Minibinder design against a Bacteroidota arginyl-tRNA synthetase

The target is an arginyl-tRNA synthetase from Bacteroidota, possibly just one domain of the enzyme.

Target sequence: MLLNISYNDIKQKKEIDKLVGKPFSIKERLKMGGIGSEKLIISSASVNIRNLLLLDNNINKCNIELRPKGIIVFFRSLLETYGLIIPYFKLKIYKGKAEEYSIYKDSFYIKVLADKKSIHKFFKKIIKNRLENILPSIDE

The site centres on a helix bearing hydrophobic I26 and L30 and positively charged K27 and R29. Loops at P23 to S25 and G34 to S37 flank it, and strands lie nearby. The binder is a helical protein of 65 residues.

Starting binder sequence: NNEDEANAKLKEFIRRMLERLMKENPDSPKAELINKLYMILTGPDSEGMDREQLEEMLEMAEGLQ

Co-folded model of the target and the binder:
Amino acid sequence: MLLNISYNDIKQKKEIDKLVGKPFSIKERLKMGGIGSEKLIISSASVNIRNLLLLDNNINKCNIELRPKGIIVFFRSLLETYGLIIPYFKLKIYKGKAEEYSIYKDSFYIKVLADKKSIHKFFKKIIKNRLENILPSIDE
Amino acid sequence: NNEDEANAKLKEFIRRMLERLMKENPDSPKAELINKLYMILTGPDSEGMDREQLEEMLEMAEGLQ
């Protein structure tokens, strides 16, 4: 689901939280070593996202927030913030040819450059958190 | 809106508190935690912080004084 999240709407926040879970607590973020990506350079995107990015004529960048049940991919267009809300059961991530990741939700996608170890480390963290969300907890 | 402005002011208050704590505790056992909180507040994680996370961080930072 692609949303304009610029306006701090409580109903929208609750709907996002239902799809991907509430934001992680500070204690959880400390255990995970952080839950947000650095700014990522967008190399390609599906037509609906690309059209928004073209309106701004700025550097095409996004960042990713981890949530307990999915991720949110944030990007800006014309001083507004958009979020692609992706529950783990709809999330597809592909590592392309050298130094690129592709993130899919149905027909929406964003491809980003991964020219730093820190970016690869963050994508591994997404995959790990997704896997832990699928497997039953033995300690719970 | 007013909540966004209040959150920005709270974030700035916590940032200044953590910077002071870093100066006061450069080599203490607390230093690692203070630096990690600072990196959460000032780094990429800050985009996903709402009032609950900011209030939690404030409580943790106050406990380190």

All structures and outcomes here are computed rather than measured. Substitutions are always in the binder.

Trial 1. Q to Y at position 53 changes a residue in helix 3 that rests against target I26. The prediction: probably a worse binder. No reliable bound arrangement emerges, perhaps because the rigid ring fits poorly beside I26.

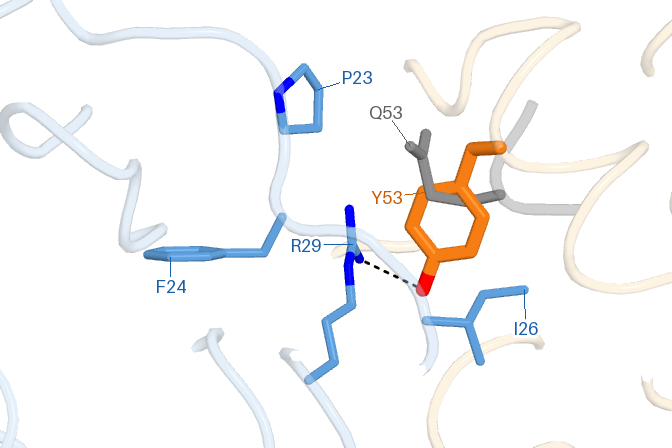
Q to Y at position 53 near target F24, I26 and R29, with the old side chain gray, the new one orange and target residues blue. These views use one predicted model apiece and draw its polar contacts as dashes; the text follows the consensus of the predictions, so the two can differ.

Trial 2. The substitutions are D to E at position 4, L to S at 33, P to M at 44 and E to K at 56. Binder D4 hydrogen-bonds to target N8, L33 touches target L30, and P44 meets target G36 and S37. Binder E56 hydrogen-bonds to the backbone of target I26 and K27. With these in place, the target is predicted to be engaged worse than by the best design so far. The placement becomes uncertain. Lysine cannot accept those hydrogen bonds and may repel target K27, though any of the changes could contribute.

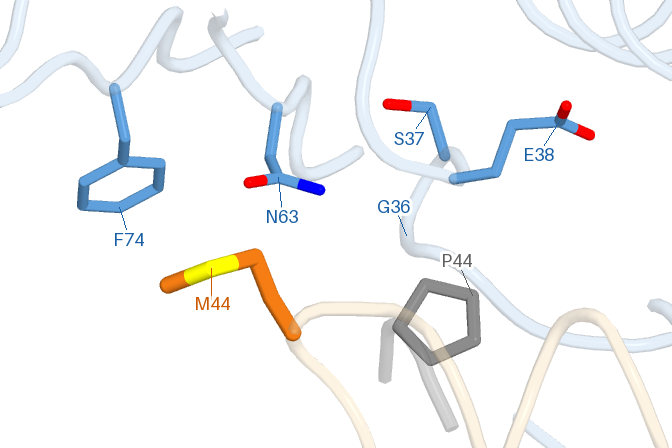
P to M at position 44, near target G36, S37 and F74.

Trial 3. N to S at position 1, F to Y at 13 and D to E at 45 come together. Binder N1 grazes target N8, F13 has no lasting target contact, and loop residue D45 hydrogen-bonds with target R29, I35 and G36. This variant is a weaker predicted binder than the best design so far. It has no dependable docking, and the cause cannot be assigned to one substitution.

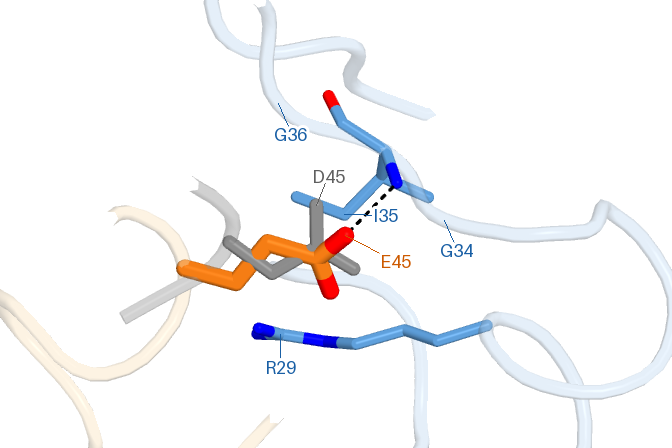
D to E at position 45, near target R29, I35 and G36.

Trial 4. L to R at position 37 replaces a helix 2 residue lying against target L30. Compared with the best design so far, its predicted binding is judged worse. The binder finds no clear position, probably because a charged group replaces a hydrophobic contact on an already positive helix.

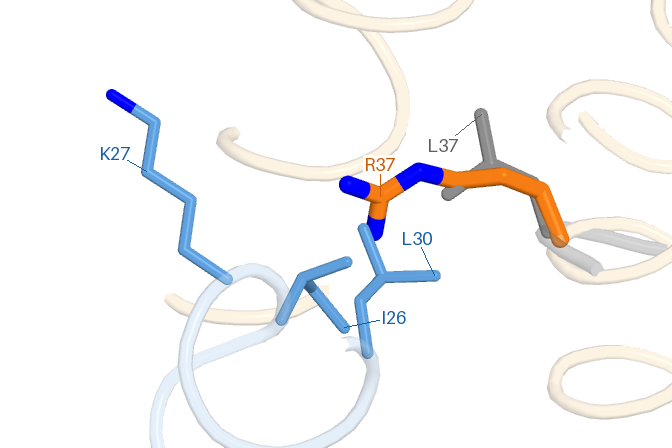
L to R at position 37, overlaid on the earlier design's pose, near target I26, K27 and L30.

Trial 5. Q to L at position 53 again alters the residue touching target I26. Once it is in the sequence, affinity is expected to be about unchanged. Leucine contacts target S25 as well as I26, while binder G48 loses a backbone hydrogen bond to target R29. The gain and loss may cancel, and the starting design stays in place.

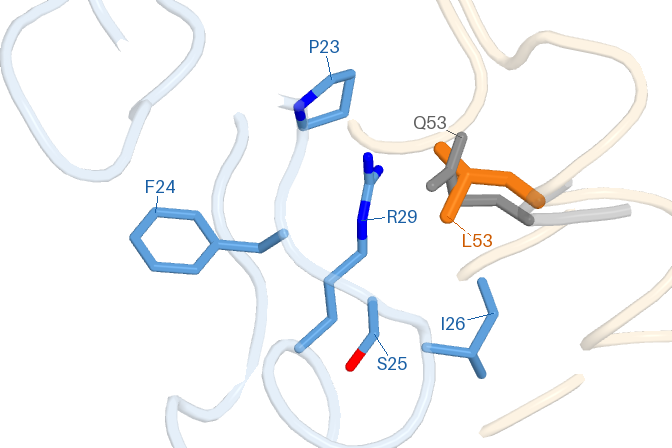
Q to L at position 53, near target S25, I26 and R29.

Trial 6. Q to E at position 53 puts an acid in place of the amide against target I26. The modelled association is disfavored relative to the best design so far, and the bound geometry is unresolved. Since the shape hardly changes, the likely cost is charge beside a hydrophobic side chain.

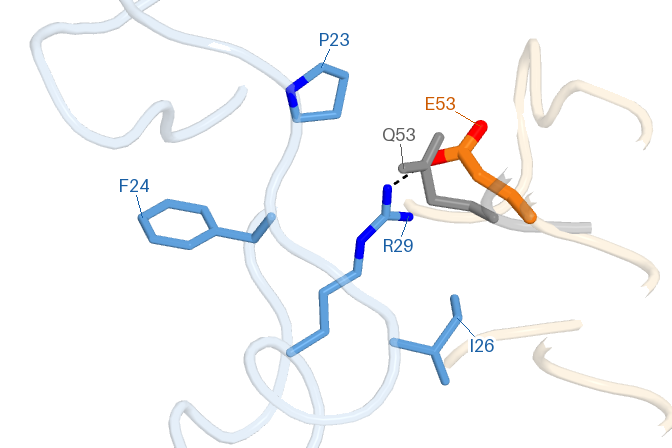
Q to E at position 53, near target F24, I26 and R29.

Trial 7. The substitutions are D to M at position 45, D to E at 50 and E to G at 56. Binder D45 and E56 hydrogen-bond to the target backbone, and D50 forms a salt bridge with target K13. The prediction: probably a worse binder. No convincing complex forms, plausibly because acids that anchor both ends of the target helix are removed.

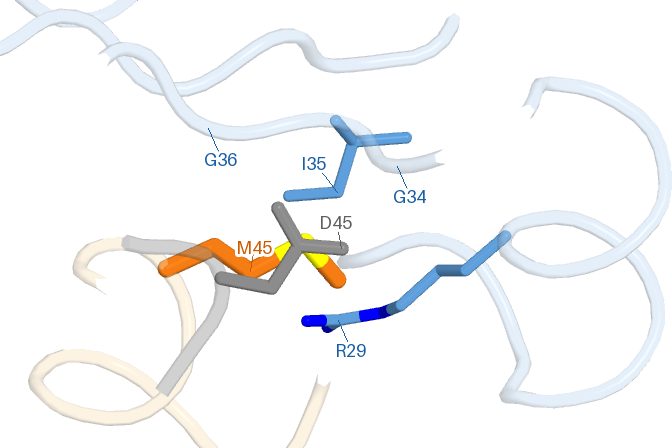
D to M at position 45, overlaid on the earlier design's pose, near target R29, I35 and G36.

Trial 8. D to E at position 45, G to R at 48 and Q to L at 53 are combined. Binder D45 bonds with target R29, I35 and G36, the G48 backbone bonds with target R29, and Q53 touches target I26. With these in place, the target is predicted to be engaged far better than by the best design so far, and all three carry forward. Binder E45 forms a salt bridge with target R29 and hydrogen-bonds to the I35 backbone. Binder R48 lies against target F74, L53 meets target S25 and I26, and P44 leaves target G36. Glutamate's extra reach and arginine's fit against an aromatic ring may both help. L53 alone was neutral and E45 appeared in a poorer variant, so the gain may depend on the combination.

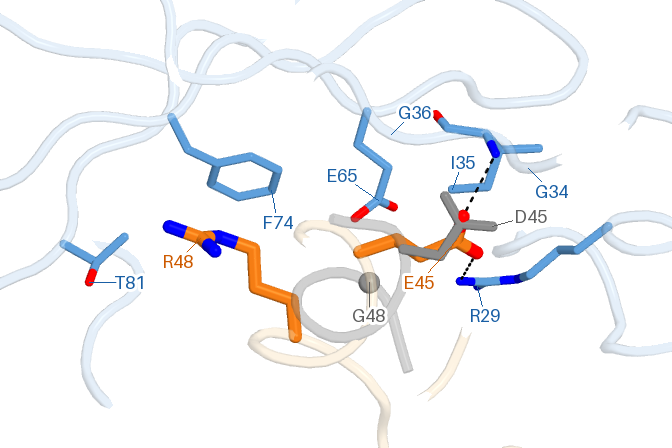
D to E at position 45 and G to R at 48, near target R29, I35 and F74.

Trial 9. The substitutions are L to I at position 33, L to K at 37, E to F at 47 and L to H at 53. Binder L33 and L37 flank target L30, E47 brushes target R76, and L53 touches target S25 and I26. This variant is a far weaker predicted binder than the best design so far. Its placement is unreliable. Positive charge at 37 is a suspect, as in trial 4, but is not isolated here.

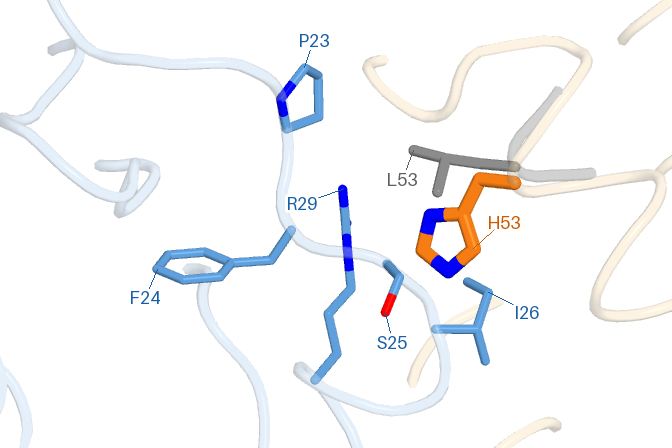
L to H at position 53, overlaid on the earlier design's pose, near target S25, I26 and R29.

Trial 10. This trial makes L to F at position 33, K to W at 36, E to F at 56 and M to V at 57. Binder L33 and K36 touch target L30, M57 touches target I26, and E56 bonds to the backbone of target I26 and K27. Its predicted binding is judged far worse than that of the best design so far, with no settled complex. The added rings may crowd the target helix, and phenylalanine cannot supply glutamate's hydrogen bonds.

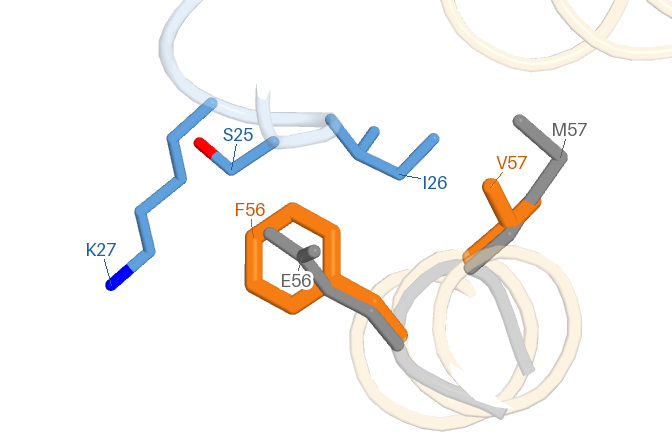
E to F at position 56 and M to V at 57, overlaid on the earlier design's pose, near target S25, I26 and K27.

Trial 11. The substitutions are P to A at position 26, E to Q at 45, E to D at 47 and L to Q at 53. Binder P26 makes no regular target contact, E45 bonds with target R29 and I35, E47 grazes target R76, and L53 meets target S25 and I26. Once these are in the sequence, affinity is expected to be far lower. Binder Q45 only touches target G36, and D47 has no lasting contact. Binder Q53 hydrogen-bonds to the target F24 backbone, and both it and I40 touch target I26. These gains apparently cannot offset the losses, most plausibly the salt bridge.

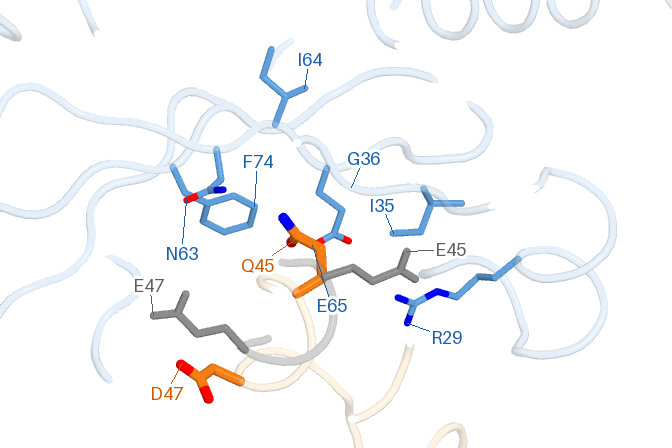
E to Q at position 45 and E to D at 47, near target R29, I35 and G36.

Trial 12. D to E at position 50, L to A at 53 and M to R at 60 come together. Binder D50 pairs with target K13, L53 touches target S25 and I26, and M60 touches target I26, K27 and L30. The modelled association is strongly disfavored relative to the best design so far. Binder E50 only skims target K13 and P23, A53 loses target S25, and R60 loses target L30 while placing positive charge beside K27. Each could contribute.

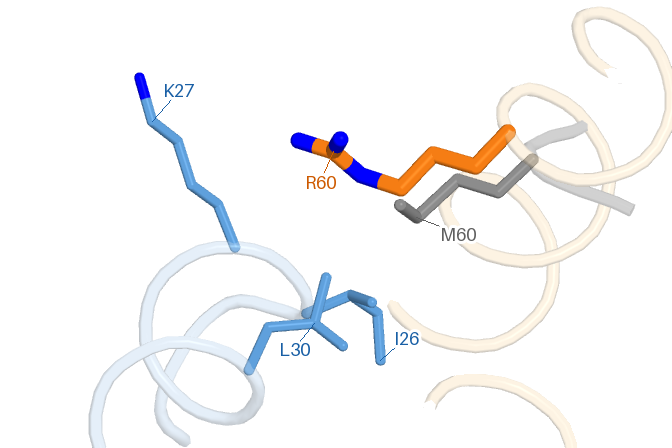
M to R at position 60, near target I26, K27 and L30.

Trial 13. K to G at position 36 removes a helix 2 side chain resting on target L30. The prediction: probably a better binder. The substitution carries forward, although glycine scarcely reaches L30. The contacts do not explain the gain, but removing positive charge near a positive target helix may help.

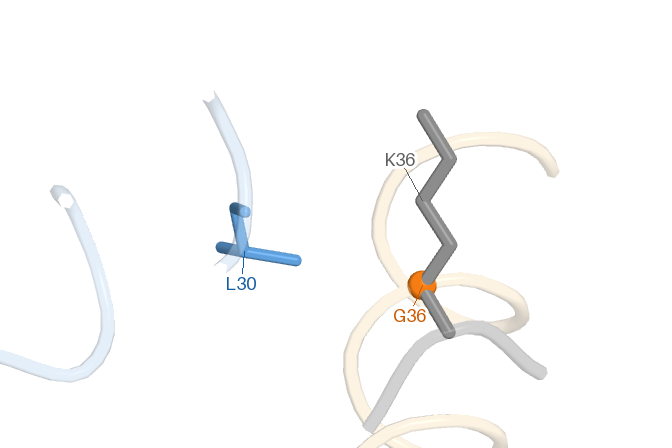
K to G at position 36, near target L30.

Trial 14. The substitutions are N to S at position 1, L to M at 10, M to A at 39 and E to R at 62. Binder N1 brushes target N8, and the others have no persistent target contact. With these in place, the target is predicted to be engaged better than by the best design so far, and all four carry forward. No new residue contacts the target steadily, so any benefit is presumably indirect.

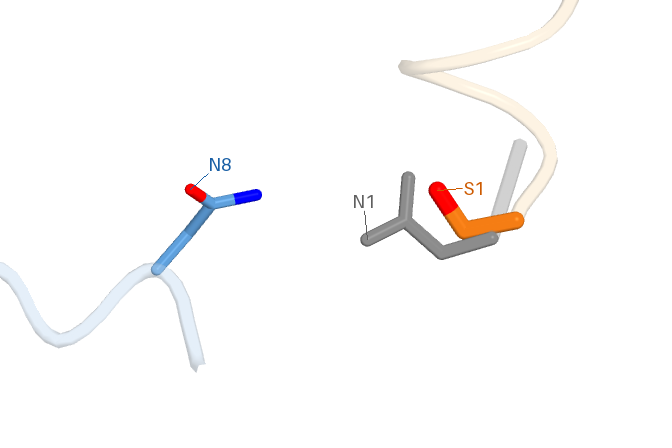
N to S at position 1, near target N8.

Trial 15. I to M at position 40 changes a helix 2 residue lying against target R29 and L30. This variant is a weaker predicted binder than the best design so far. Methionine keeps both contacts and adds target I26, while binder E45 gains target G34. The extra contacts leave the loss unexplained, though flexible methionine may fit less snugly than branched isoleucine.

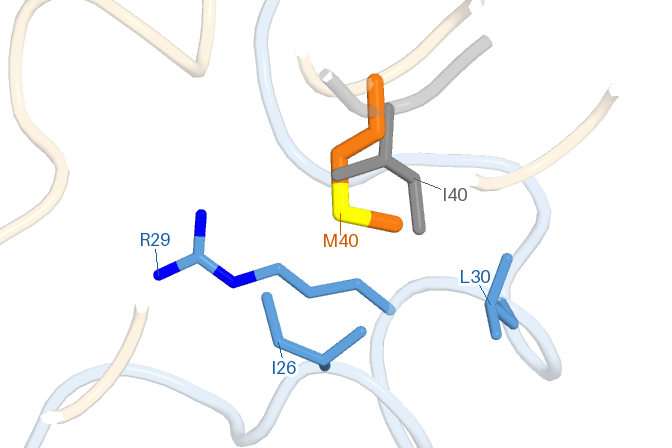
I to M at position 40, near target I26, R29 and L30.

Trial 16. The substitutions are E to M at position 45, R to F at 48 and L to F at 53. Binder E45 bonds with target R29 and I35, R48 rests on target F74, and L53 meets target S25 and I26. Its predicted binding is judged far worse than that of the best design so far. Binder M45 now touches target G36, E65 and F74, F48 touches target N63, F74 and T81, and F53 touches target I26 and R29. However, the salt bridge disappears, binder L37 leaves target L30, and E56 loses its hydrogen bond to target I26. The new packing appears to displace more useful interactions.

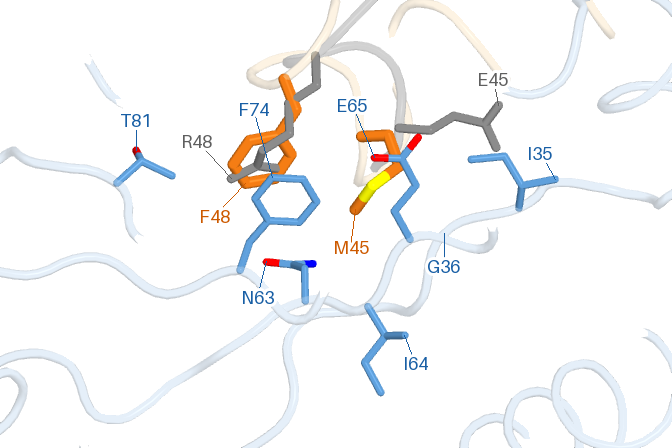
E to M at position 45 and R to F at 48, near target G36, E65, F74 and T81.

Trial 17. This trial makes E to W at position 45, R to V at 48, E to V at 56 and M to Q at 57. Binder E45 and E56 hydrogen-bond to the target backbone, R48 touches target F74, and M57 touches target I26. Once these are in the sequence, affinity is expected to be far lower. No trustworthy docking remains, plausibly because both anchoring acids are gone.

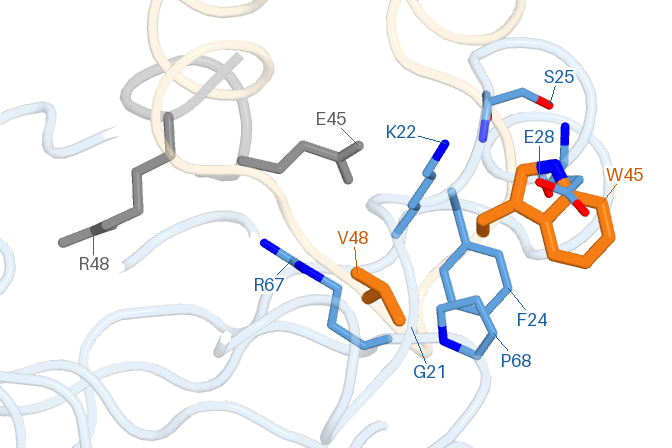
E to W at position 45 and R to V at 48, overlaid on the earlier design's pose, with target F24, S25, E28 and R67.

The best design overall comes from trial 14 and retains the substitutions of trials 8 and 13. It is predicted to bind far better than the starting design, with a confidently modelled interface.

Final binder sequence: SNEDEANAKMKEFIRRMLERLMKENPDSPKAELINGLYAILTGPESERMDRELLEEMLEMARGLQ

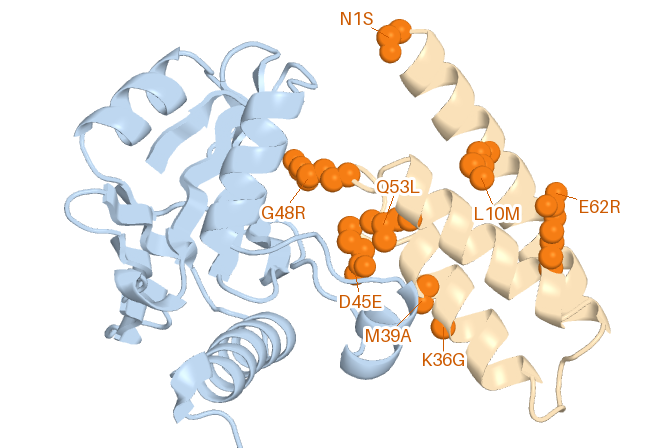
The whole final complex, with the target pale blue, the binder pale orange and side chains that differ from the start as orange spheres.

The predictions favor a hydrophobic cradle around target I26 and L30, formed by binder L33, L37, I40, L53, M57 and M60, with an acid on either side. Binder E45 pairs with target R29 and the I35 backbone, while E56 accepts backbone hydrogen bonds from target I26 and K27. Binder R48 extends the interface to target F74, and glycine is preferred to lysine at 36. Support for 45, 48 and 56 comes only from combined substitutions. Single substitutions argue against arginine at 37, methionine at 40, and tyrosine or glutamate at 53. More broadly, the predictions favor keeping positive charge away from the target helix and not trading the anchoring acids for extra hydrophobic bulk.